# Exploring an antibody interface with ArdR

The antibody Fv studied here covers a mixed surface on ArdR, an antirestriction protein from Marinobacter. Helices, strands and loops all contribute, placing tryptophans and cysteines among polar and charged side chains.

Target sequence: MNDHTNCIRLAQAWRDDRPQLAGTGFVVVCNDQSCGWINMIRNPECWAPGCIAVGTNGDLWQAMGGNDYDGAARWERITHTTENDQ

Starting design: VH: QVQLQQSGPGLVKPSQTLSLTCGISGDSIDDEYFEWNWLRQSPSRGLEWLGRTHVLEIPFNDYAVSMKSRITINPDTSRNQFSLQLNSVTPEDTAVYYCARTDLRPHKFGSFYFDVWGRGTLVTVSS VL: QSVLTQPPSASGTPGQRVTISCSGSSSNIGINGANWYQQVPGKPPKLLIYYNNFRPSGVSDRFSGSKSGTSASLAISGLQSEDEADYYCEARDSSLKGAVFGGGTKLTVL

Here is the predicted structure of the unmutated complex.
């Protein structure tokens, strides 16, 4: 089961330190740490597979495919996490 | 080939503002794959990361916690350069200052690594 | 003091293999891996290894890196006189929210 609650918490802590970015873009969380910020979903190859981009209002995306060397192949939107755990 | 060209005064008086500029050739400062950093190196503190800017439609700036109250990094897309301002300097801010590039394309797990460096600027803070 | 711990010095003779250690924690090397830089006196650092064991284009394959738990290691094989330099490890630290460096290791070739 993926724990998206923790990545949302980390993203909020990151935004609290940077009020000028608080209501916009996506905080990228990798391996339980906030790693960066992007203005829109783009450039999956800059992120390892499994990173989560945390937007506003529950908008979550996961870096999918690819490998650790080349980065991820795509971003995929996460639609409702508890049903997908099965 | 990417080169980083630093400029700025090498002597600053205590309590004043340290200001440096890094010009970029061979890349565009607003290339979505690059982040632009300032670091410094001194005998007493070693190498320290100070902050970064990443220019998309609006700049993303990120500063070391210890520097956050005194530091500003400003990108200038029209001149393809970025600056460092460090306010209220003391002699402990004496160091060689570097600008450096991070390439996000081989980025894994949010590692900060610096693949292109400027040649460095010694800044001495003294009366 | 340095967040990452390196020996202050290392030495070897030409042709030998030398390793330089870097000790970190779960908040830096453990979760993020390590990067390595060479610094010749009077020059800026030069990236040798990123994310544990990857070499940038143009870096000799005599340089290799590895990670075990919260520690990292740089190996230099076929030691040459021009390898005499300072070597720094570096990692992102999630607690300090930025890059942290080791104190450096001065490598002497003789």
């Amino acid at each position: 089961m993926n724990d998206h609650t923790n990545c949302i918490r980390l993203a909020q802590a990151w935004r609290d330190d940077r009020p000028q970015l608080a209501g916009t873009g996506f905080v990228v969380v990798c391996n339980d740490q906030s790693c960066g910020w992007i203005n829109m979903i783009r450039n999956p190859e800059c992120w390892a597979p499994g990173c989560i981009a945390v937007g506003t209002n529950g908008d979550l995306w996961q870096a999918m495919g690819g490998n650790d060397y080349d980065g991820a192949a795509r971003w995929e939107r996460i639609t409702h996490t508890t049903e997908n755990d099965q | 080939q990417v080169q980083l060209q630093q400029s700025g005064p090498g002597l600053v008086k205590p309590s004043q503002t340290l200001s440096l500029t890094c010009g970029i050739s061979g890349d565009s400062i607003d290339d979505e794959y690059f982040e632009w950093n300032w670091l410094r190196q001194s005998p007493s503190r070693g190498l320290e990361w100070l902050g970064r800017t990443h220019v998309l439609e609006i700049p993303f700036n990120d500063y070391a916690v210890s520097m956050k109250s005194r530091i500003t990094i400003n990108p200038d897309t029209s001149r393809n350069q970025f600056s460092l301002q460090l306010n209220s300097v003391t002699p402990e801010d004496t160091a060689v200052y570097y600008c450096a590039r991070t390439d996000l394309r081989p980025h894994k797990f949010g590692s900060f690594y610096f693949d292109v460096w400027g040649r460095g600027t010694l800044v001495t803070v003294s009366s | 003091q340095s967040v990452l711990t390196q020996p202050p010095s290392a030495s070897g003779t030409p042709g030998q293999r030398v390793t330089i250690s870097c000790s970190g924690s779960s908040s830096n090397i453990g979760i993020n891996g390590a990067n390595w830089y060479q610094q010749v006196p009077g020059k800026p650092p030069k990236l040798l290894i990123y994310y544990n064991n990857f070499r940038p284009s143009g870096v000799s394959d005599r340089f290799s890196g590895s990670k075990s738990g919260t520690s990292a290691s740089l190996a230099i094989s076929g030691l040459q006189s021009e390898d005499e330099a300072d070597y720094y490890c570096e990692a992102r630290d999630s607690s300090l929210k930025g890059a942290v460096f080791g104190g450096g290791t001065k490598l002497t070739v003789l």

All structures and binding outcomes here are computed rather than measured. Residues are numbered sequentially along each chain, not by an antibody numbering scheme.

## Heavy-chain K108->Y

Problem: Heavy-chain K108, in CDR-H3, lies against target D68 and Y69 and hydrogen-bonds to their backbone. Does K108->Y strengthen predicted binding?

Solution: No, predicted binding gets weaker, and the starting design remains the current lead. The variant cannot be placed reliably on the target. A rigid ring may be unable to reproduce the backbone bonds of the flexible lysine.

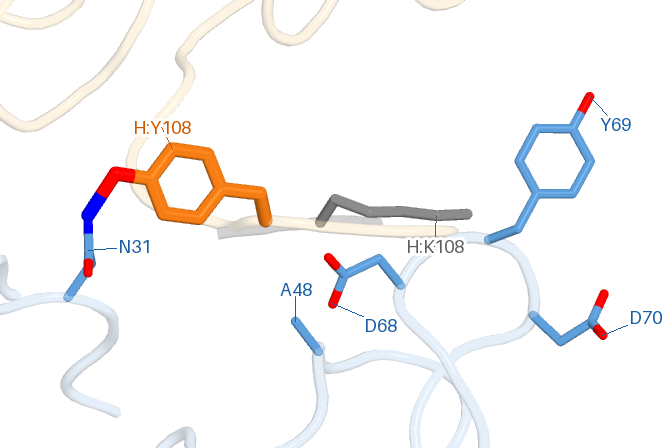
Heavy-chain K108->Y is shown with the old side chain gray, the new one orange, and target residues, including D68 and Y69, blue. These views use one predicted model apiece and draw its polar contacts as dashes; the text counts only contacts that most of the models share.

## Heavy-chain F60->Y

Problem: Heavy-chain F60, in CDR-H2, rests on target W14, L21 and W37. In what direction, if any, would F60->Y move binding?

Solution: Upward, by prediction, and this variant becomes the current lead. Tyrosine stays against both tryptophans, while heavy-chain I58 takes over target L21 and heavy-chain R52 bonds to the backbone of target C35. Heavy-chain H107 leaves target W47, and light-chain K97 loses its salt bridge to target D17. The hydroxyl has no evident partner, so the benefit may come from the neighbors resettling around a retained aromatic ring.

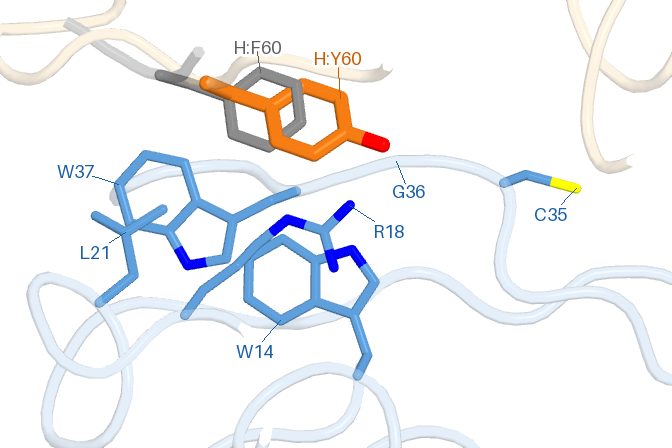
Heavy-chain F60->Y appears with target W14, L21, C35 and W37.

## Light-chain N32->R

Problem: Light-chain N32, in CDR-L1, hydrogen-bonds to target Q33. What is the verdict on N32->R?

Solution: Strongly detrimental to predicted binding, so the change is dropped. No dependable bound structure emerges. Arginine is plausibly too long, or too highly charged, for a spot where a short amide meets the target's glutamine.

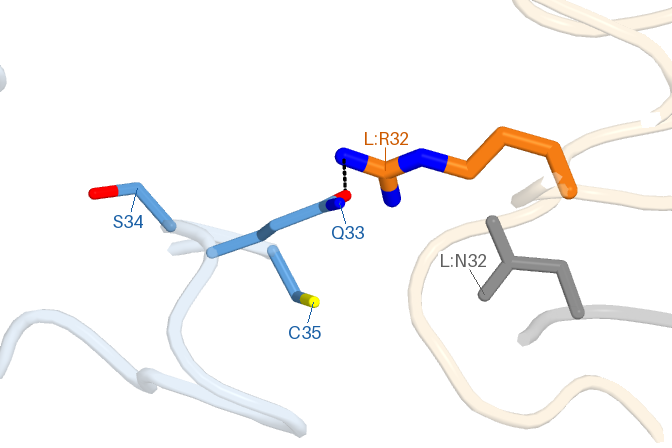
Light-chain N32->R appears with target Q33, S34 and C35.

## Light-chain F54->R and S94->Q

Problem: Light-chain F54 (CDR-L2) touches target Y69, and light-chain S94 (CDR-L3) touches target Q33. True or false: F54->R with S94->Q would boost affinity.

Solution: True, predicted affinity goes up, and both changes join the current lead. Arginine still lies against target Y69, as a cationic group can against an aromatic ring. Glutamine keeps the contact with target Q33 and adds a hydrogen bond to the backbone of target D32. Its longer reach may help, but neither change is tested alone.

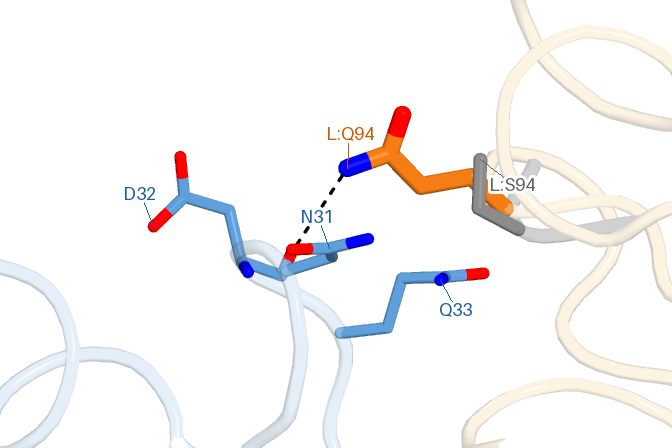
Light-chain S94->Q is drawn with target N31, D32 and Q33.

## Heavy-chain D103->P and F109->N

Problem: In CDR-H3, heavy-chain D103 has no persistent target contact, while heavy-chain F109 meets target C30, N31 and A48. Would D103->P with F109->N likely compromise the binder's hold?

Solution: Unlikely; the hold is predicted to tighten, and both changes carry forward. Proline also lacks a lasting contact, and asparagine retains only target A48. However, heavy-chain R105 now reaches target E45, and heavy-chain H107 reaches target Y69 and G71. A stiffer backbone, a smaller side chain or both may let the loop settle more closely.

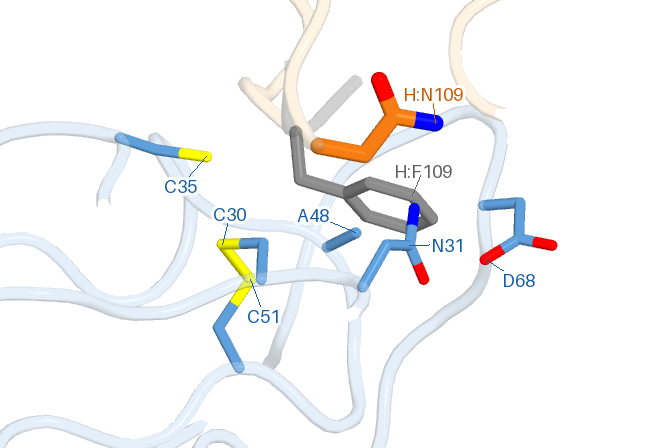
Heavy-chain F109->N is drawn with target C30, N31 and A48.

## Heavy-chain P59->E and N109->Q

Problem: Heavy-chain P59 (CDR-H2) only grazes target L21, and heavy-chain N109 rests on target A48. Should P59->E with N109->Q be considered a gain-of-binding variant?

Solution: No, it loses a great deal of predicted binding and is set aside. Its placement is too uncertain to read contacts from. Removing proline might loosen CDR-H2, or the longer amide might crowd CDR-H3.

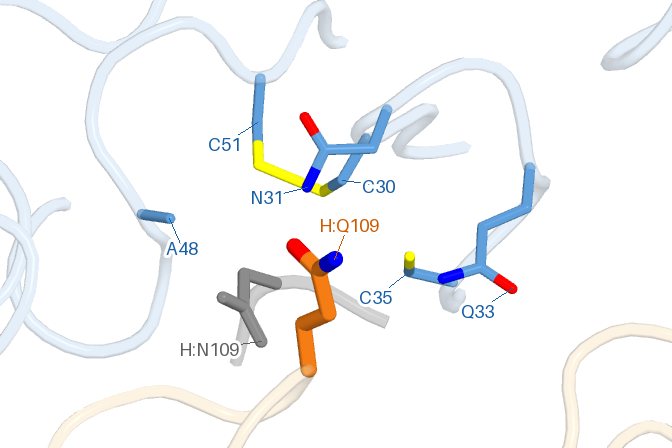
Heavy-chain N109->Q appears with target C30, N31, A48 and C51.

## Heavy-chain R105->H and H107->F

Problem: In CDR-H3, heavy-chain R105 touches target E45. Heavy-chain H107 nestles among target C46, W47, A48, D68, Y69 and G71, hydrogen-bonding to the D68 backbone. Does R105->H with H107->F strengthen binding?

Solution: No, modelled binding weakens, and the current lead stands. The new histidine keeps target E45, but phenylalanine retains only target W47, A48 and D68, without the hydrogen bond. Its lack of ring nitrogens is a plausible cause, though the accompanying change may contribute.

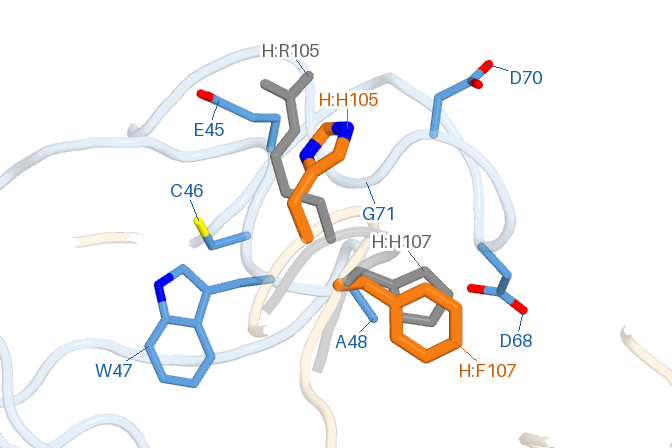
Heavy-chain R105->H and H107->F appear with target E45, W47, A48 and D68.

## Heavy-chain I58->P and R105->H

Problem: Heavy-chain I58 (CDR-H2) sits against target L21 and W37, and heavy-chain R105 against target E45. Which way, if any, would I58->P with R105->H move binding?

Solution: Downward in the prediction, so neither is kept. Both new residues retain their partners, but their surroundings shift. Heavy-chain L56 trades target N39 and R42 for W37, heavy-chain E57 now uses its backbone to bond to target N39, and heavy-chain E32 gains a bond to target N43. Proline may distort CDR-H2, although its effect cannot be separated from the histidine's.

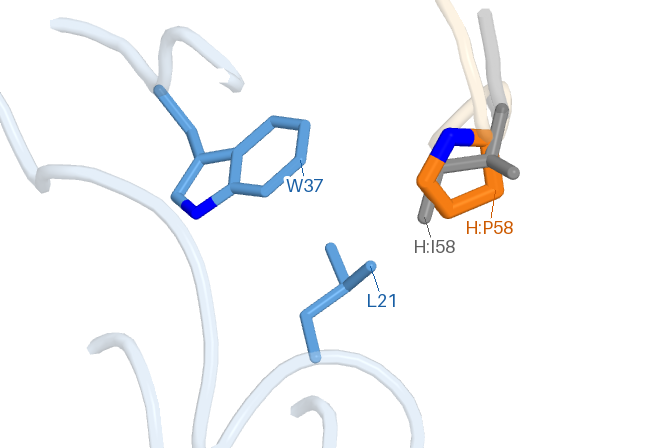
Heavy-chain I58->P is shown beside target L21 and W37.

## Heavy-chain N61->K and N109->H

Problem: Heavy-chain N61 (CDR-H2) bonds through its backbone to target R18, and heavy-chain N109 touches target A48. What is the verdict on N61->K with N109->H?

Solution: Detrimental, as computed, and the current lead is unchanged. Lysine preserves the backbone bond, while histidine contacts target D68 instead of A48. Light-chain R92 gains a bond to target Q33, but heavy-chain H107 loses its contacts with target D68 and Y69. The new ring may displace this neighbor, though the lysine could also matter.

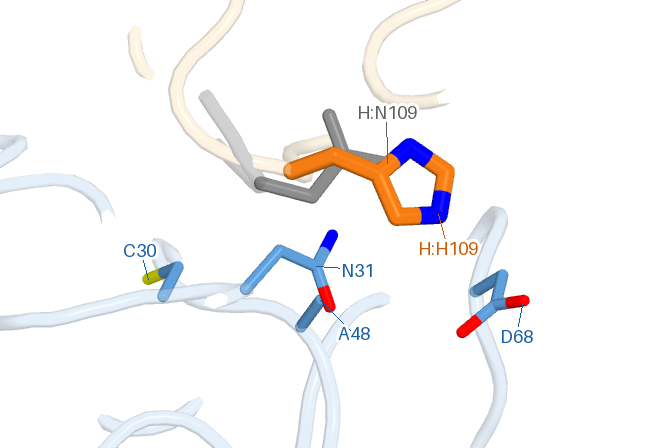
Heavy-chain N109->H is drawn with target N31, A48 and D68.

## Heavy-chain Y33->A and R105->H

Problem: Heavy-chain Y33 (CDR-H1) hydrogen-bonds to target N43 and E45 and leans on target N43 and C46. Heavy-chain R105 also touches target E45. True or false: Y33->A with R105->H would boost affinity.

Solution: False; predicted affinity falls sharply, and the variant is discarded. Alanine makes no lasting contact, while histidine bonds to the backbone of target E45, Y69 and D70. Heavy-chain Y60 gains contacts, but heavy-chain H107 leaves target D68 and heavy-chain I58 leaves target W37. The new bonds apparently cannot offset these losses and the missing tyrosine.

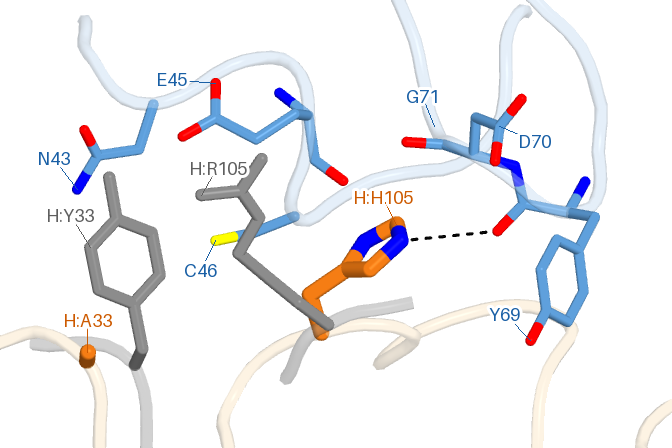
Heavy-chain Y33->A and R105->H appear with target N43, E45, C46, Y69 and D70.

## Heavy-chain N109->D and light-chain R54->Q

Problem: Heavy-chain N109 meets target A48, and light-chain R54 meets target Y69. Would N109->D with R54->Q likely compromise the hold?

Solution: Yes, the hold is expected to loosen, so the current lead stays. Aspartate hydrogen-bonds to target N31 in place of the A48 contact, and glutamine remains on target Y69. Heavy-chain H107 no longer lies against target D68, Y69 and G71. Both changes make the binder more negative, which may be unfavorable near the acidic target D68.

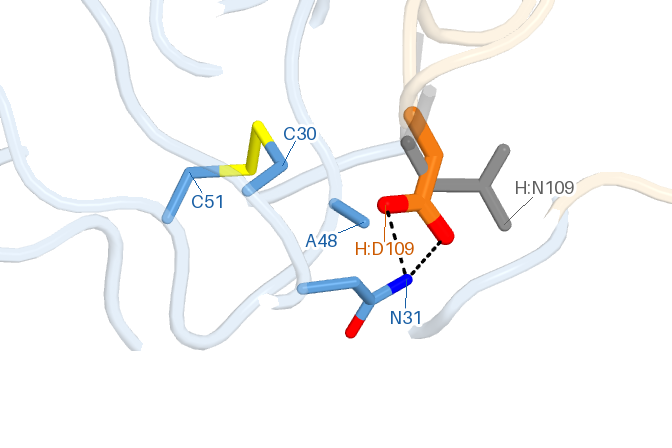
Heavy-chain N109->D is shown with target C30, N31, A48 and C51.

## Heavy-chain Y33->M and P59->N

Problem: Heavy-chain Y33 engages target N43, E45 and C46, while heavy-chain P59 brushes target L21. Should Y33->M with P59->N count as a gain-of-binding variant?

Solution: No, it shows a large predicted loss and is not retained. The modelling yields no trustworthy arrangement of the complex. Methionine lacks tyrosine's ring and hydroxyl, and asparagine lacks proline's rigidity, so either could be responsible.

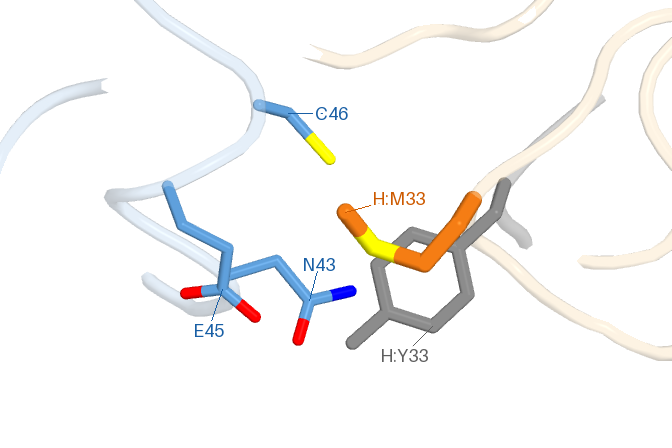
Heavy-chain Y33->M is drawn with target N43, E45 and C46.

## Heavy-chain L56->I

Problem: Heavy-chain L56, in CDR-H2, fits against target I38, N39 and R42. Does L56->I strengthen binding?

Solution: No, computed binding gets weaker, and leucine stays. Isoleucine keeps target I38 and N39 but misses R42. Despite new contacts from heavy-chain E32 and light-chain I31, heavy-chain I58 loses target W37, and heavy-chain H107 loses target Y69 and G71. Since the isomers are equal in size, branching nearer the backbone probably disturbs the fit.

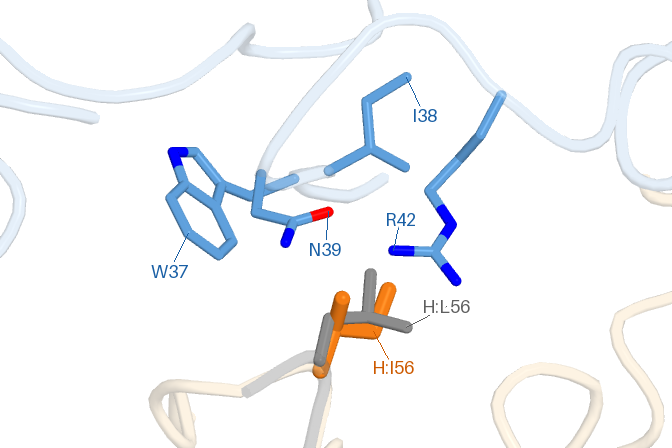
Heavy-chain L56->I appears with target W37, I38, N39 and R42.

## Heavy-chain L104->I and light-chain N32->R

Problem: Heavy-chain L104 (CDR-H3) touches target C46, and light-chain N32 bonds to target Q33. In what direction, if any, would L104->I with N32->R move binding?

Solution: Steeply downward, by prediction, leaving the current lead in place. No reliable binding geometry is found. Light-chain N32->R alone already causes a large predicted loss, so this variant says little about the isoleucine.

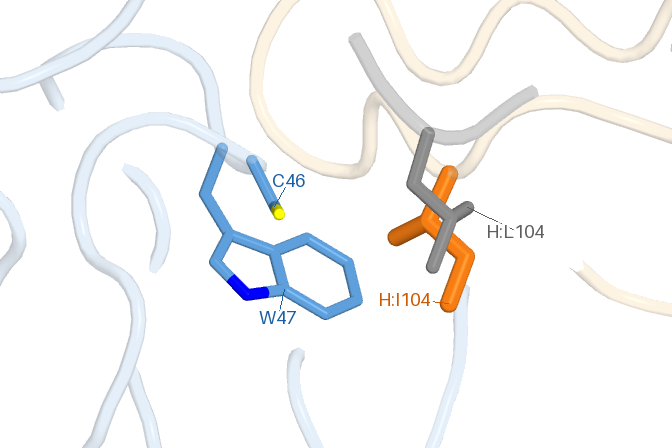
Heavy-chain L104->I, overlaid on the earlier design's pose, is shown with target C46 and W47.

## Heavy-chain Y33->A

Problem: Heavy-chain Y33 bonds to target N43 and E45 and covers target C46. What is the verdict on Y33->A alone?

Solution: Highly detrimental to modelled binding, so tyrosine is kept. Alanine has no consistent target partner. Heavy-chain H107 loses target D68 and heavy-chain L56 loses target R42, and scattered new contacts do not compensate. This single change suggests that the tyrosine both grips its own patch and helps position the other loops.

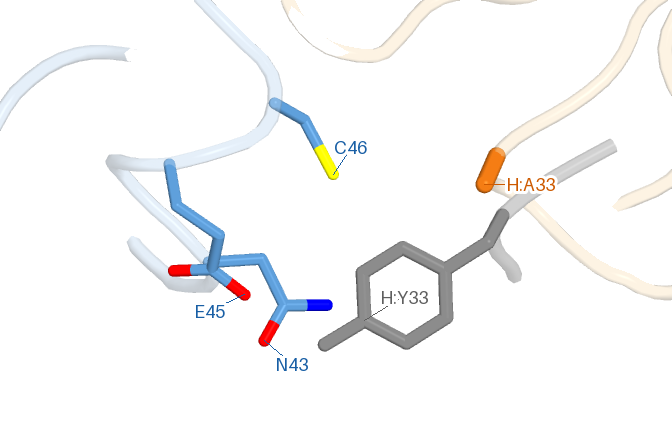
Heavy-chain Y33->A is shown beside target N43, E45 and C46.

## Heavy-chain L104->W and light-chain R54->Y

Problem: Heavy-chain L104 rests on target C46, and light-chain R54 on target Y69. True or false: L104->W with R54->Y would boost affinity.

Solution: False; predicted affinity drops greatly, and neither change is adopted. Tryptophan spreads over target I38, C46 and W47, and tyrosine keeps target Y69. Amid some gains elsewhere, heavy-chain H107 loses its packing against target D68 and G71, and heavy-chain K108 loses its bond to the target C35 backbone. The bulky indole may push CDR-H3 aside, though losing arginine's charge could also hurt.

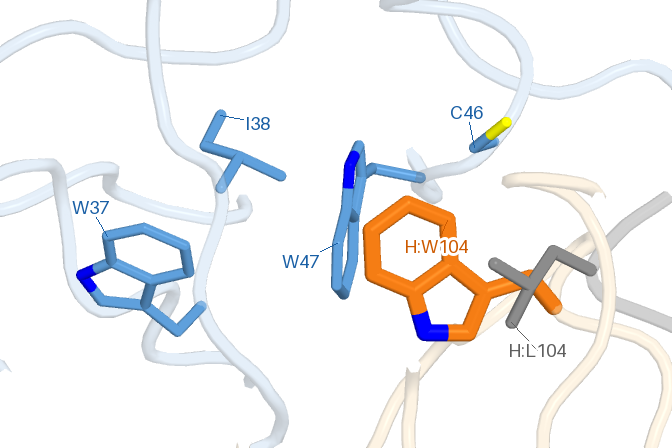
Heavy-chain L104->W appears with target W37, I38, C46 and W47.

## The resulting design

The best design overall carries heavy-chain F60->Y, D103->P and F109->N with light-chain F54->R and S94->Q. It is predicted to bind far better than the starting design, with moderate confidence in the modelled interface.

Final sequence: VH: QVQLQQSGPGLVKPSQTLSLTCGISGDSIDDEYFEWNWLRQSPSRGLEWLGRTHVLEIPYNDYAVSMKSRITINPDTSRNQFSLQLNSVTPEDTAVYYCARTPLRPHKNGSFYFDVWGRGTLVTVSS VL: QSVLTQPPSASGTPGQRVTISCSGSSSNIGINGANWYQQVPGKPPKLLIYYNNRRPSGVSDRFSGSKSGTSASLAISGLQSEDEADYYCEARDQSLKGAVFGGGTKLTVL

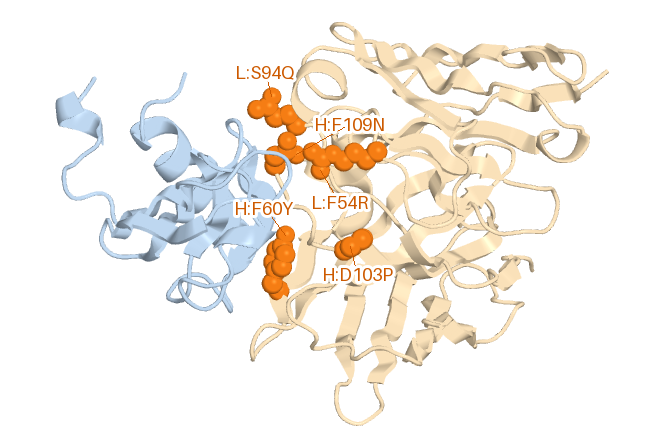
The whole final complex shows the target in pale blue, the binder in pale orange, and side chains that differ from the start as orange spheres.

## What ArdR wants from a binder

The predictions favor tyrosine at heavy-chain 33, for target N43, E45 and C46, and at heavy-chain 60, for target W14 and W37. They also favor leucine at heavy-chain 56, lysine at heavy-chain 108 for bonding to the target backbone, and asparagine at light-chain 32 facing target Q33. Single changes support each of these preferences.

Paired changes give less certain support to a CDR-H3 with proline at 103, leucine at 104 and a small neutral amide at 109. In this loop, heavy-chain H107 lies between target C46–A48 and D68–G71, and many poorer variants lose some of its contacts. On the light chain, the favored pair is arginine at 54, against target Y69, and glutamine at 94, reaching the target D32 backbone. Heavy-chain E32, D62 and K68 form modelled salt bridges with target R42, R18 and D17 respectively, though no variant tests them.

The predictions argue against trimming heavy-chain Y33, placing arginine at light-chain 32 or swapping heavy-chain L56 for isoleucine. More tentatively, they disfavor extra bulk in CDR-H3 and adding or removing proline in CDR-H2. A new local contact appears to help only when the surrounding loops stay well seated.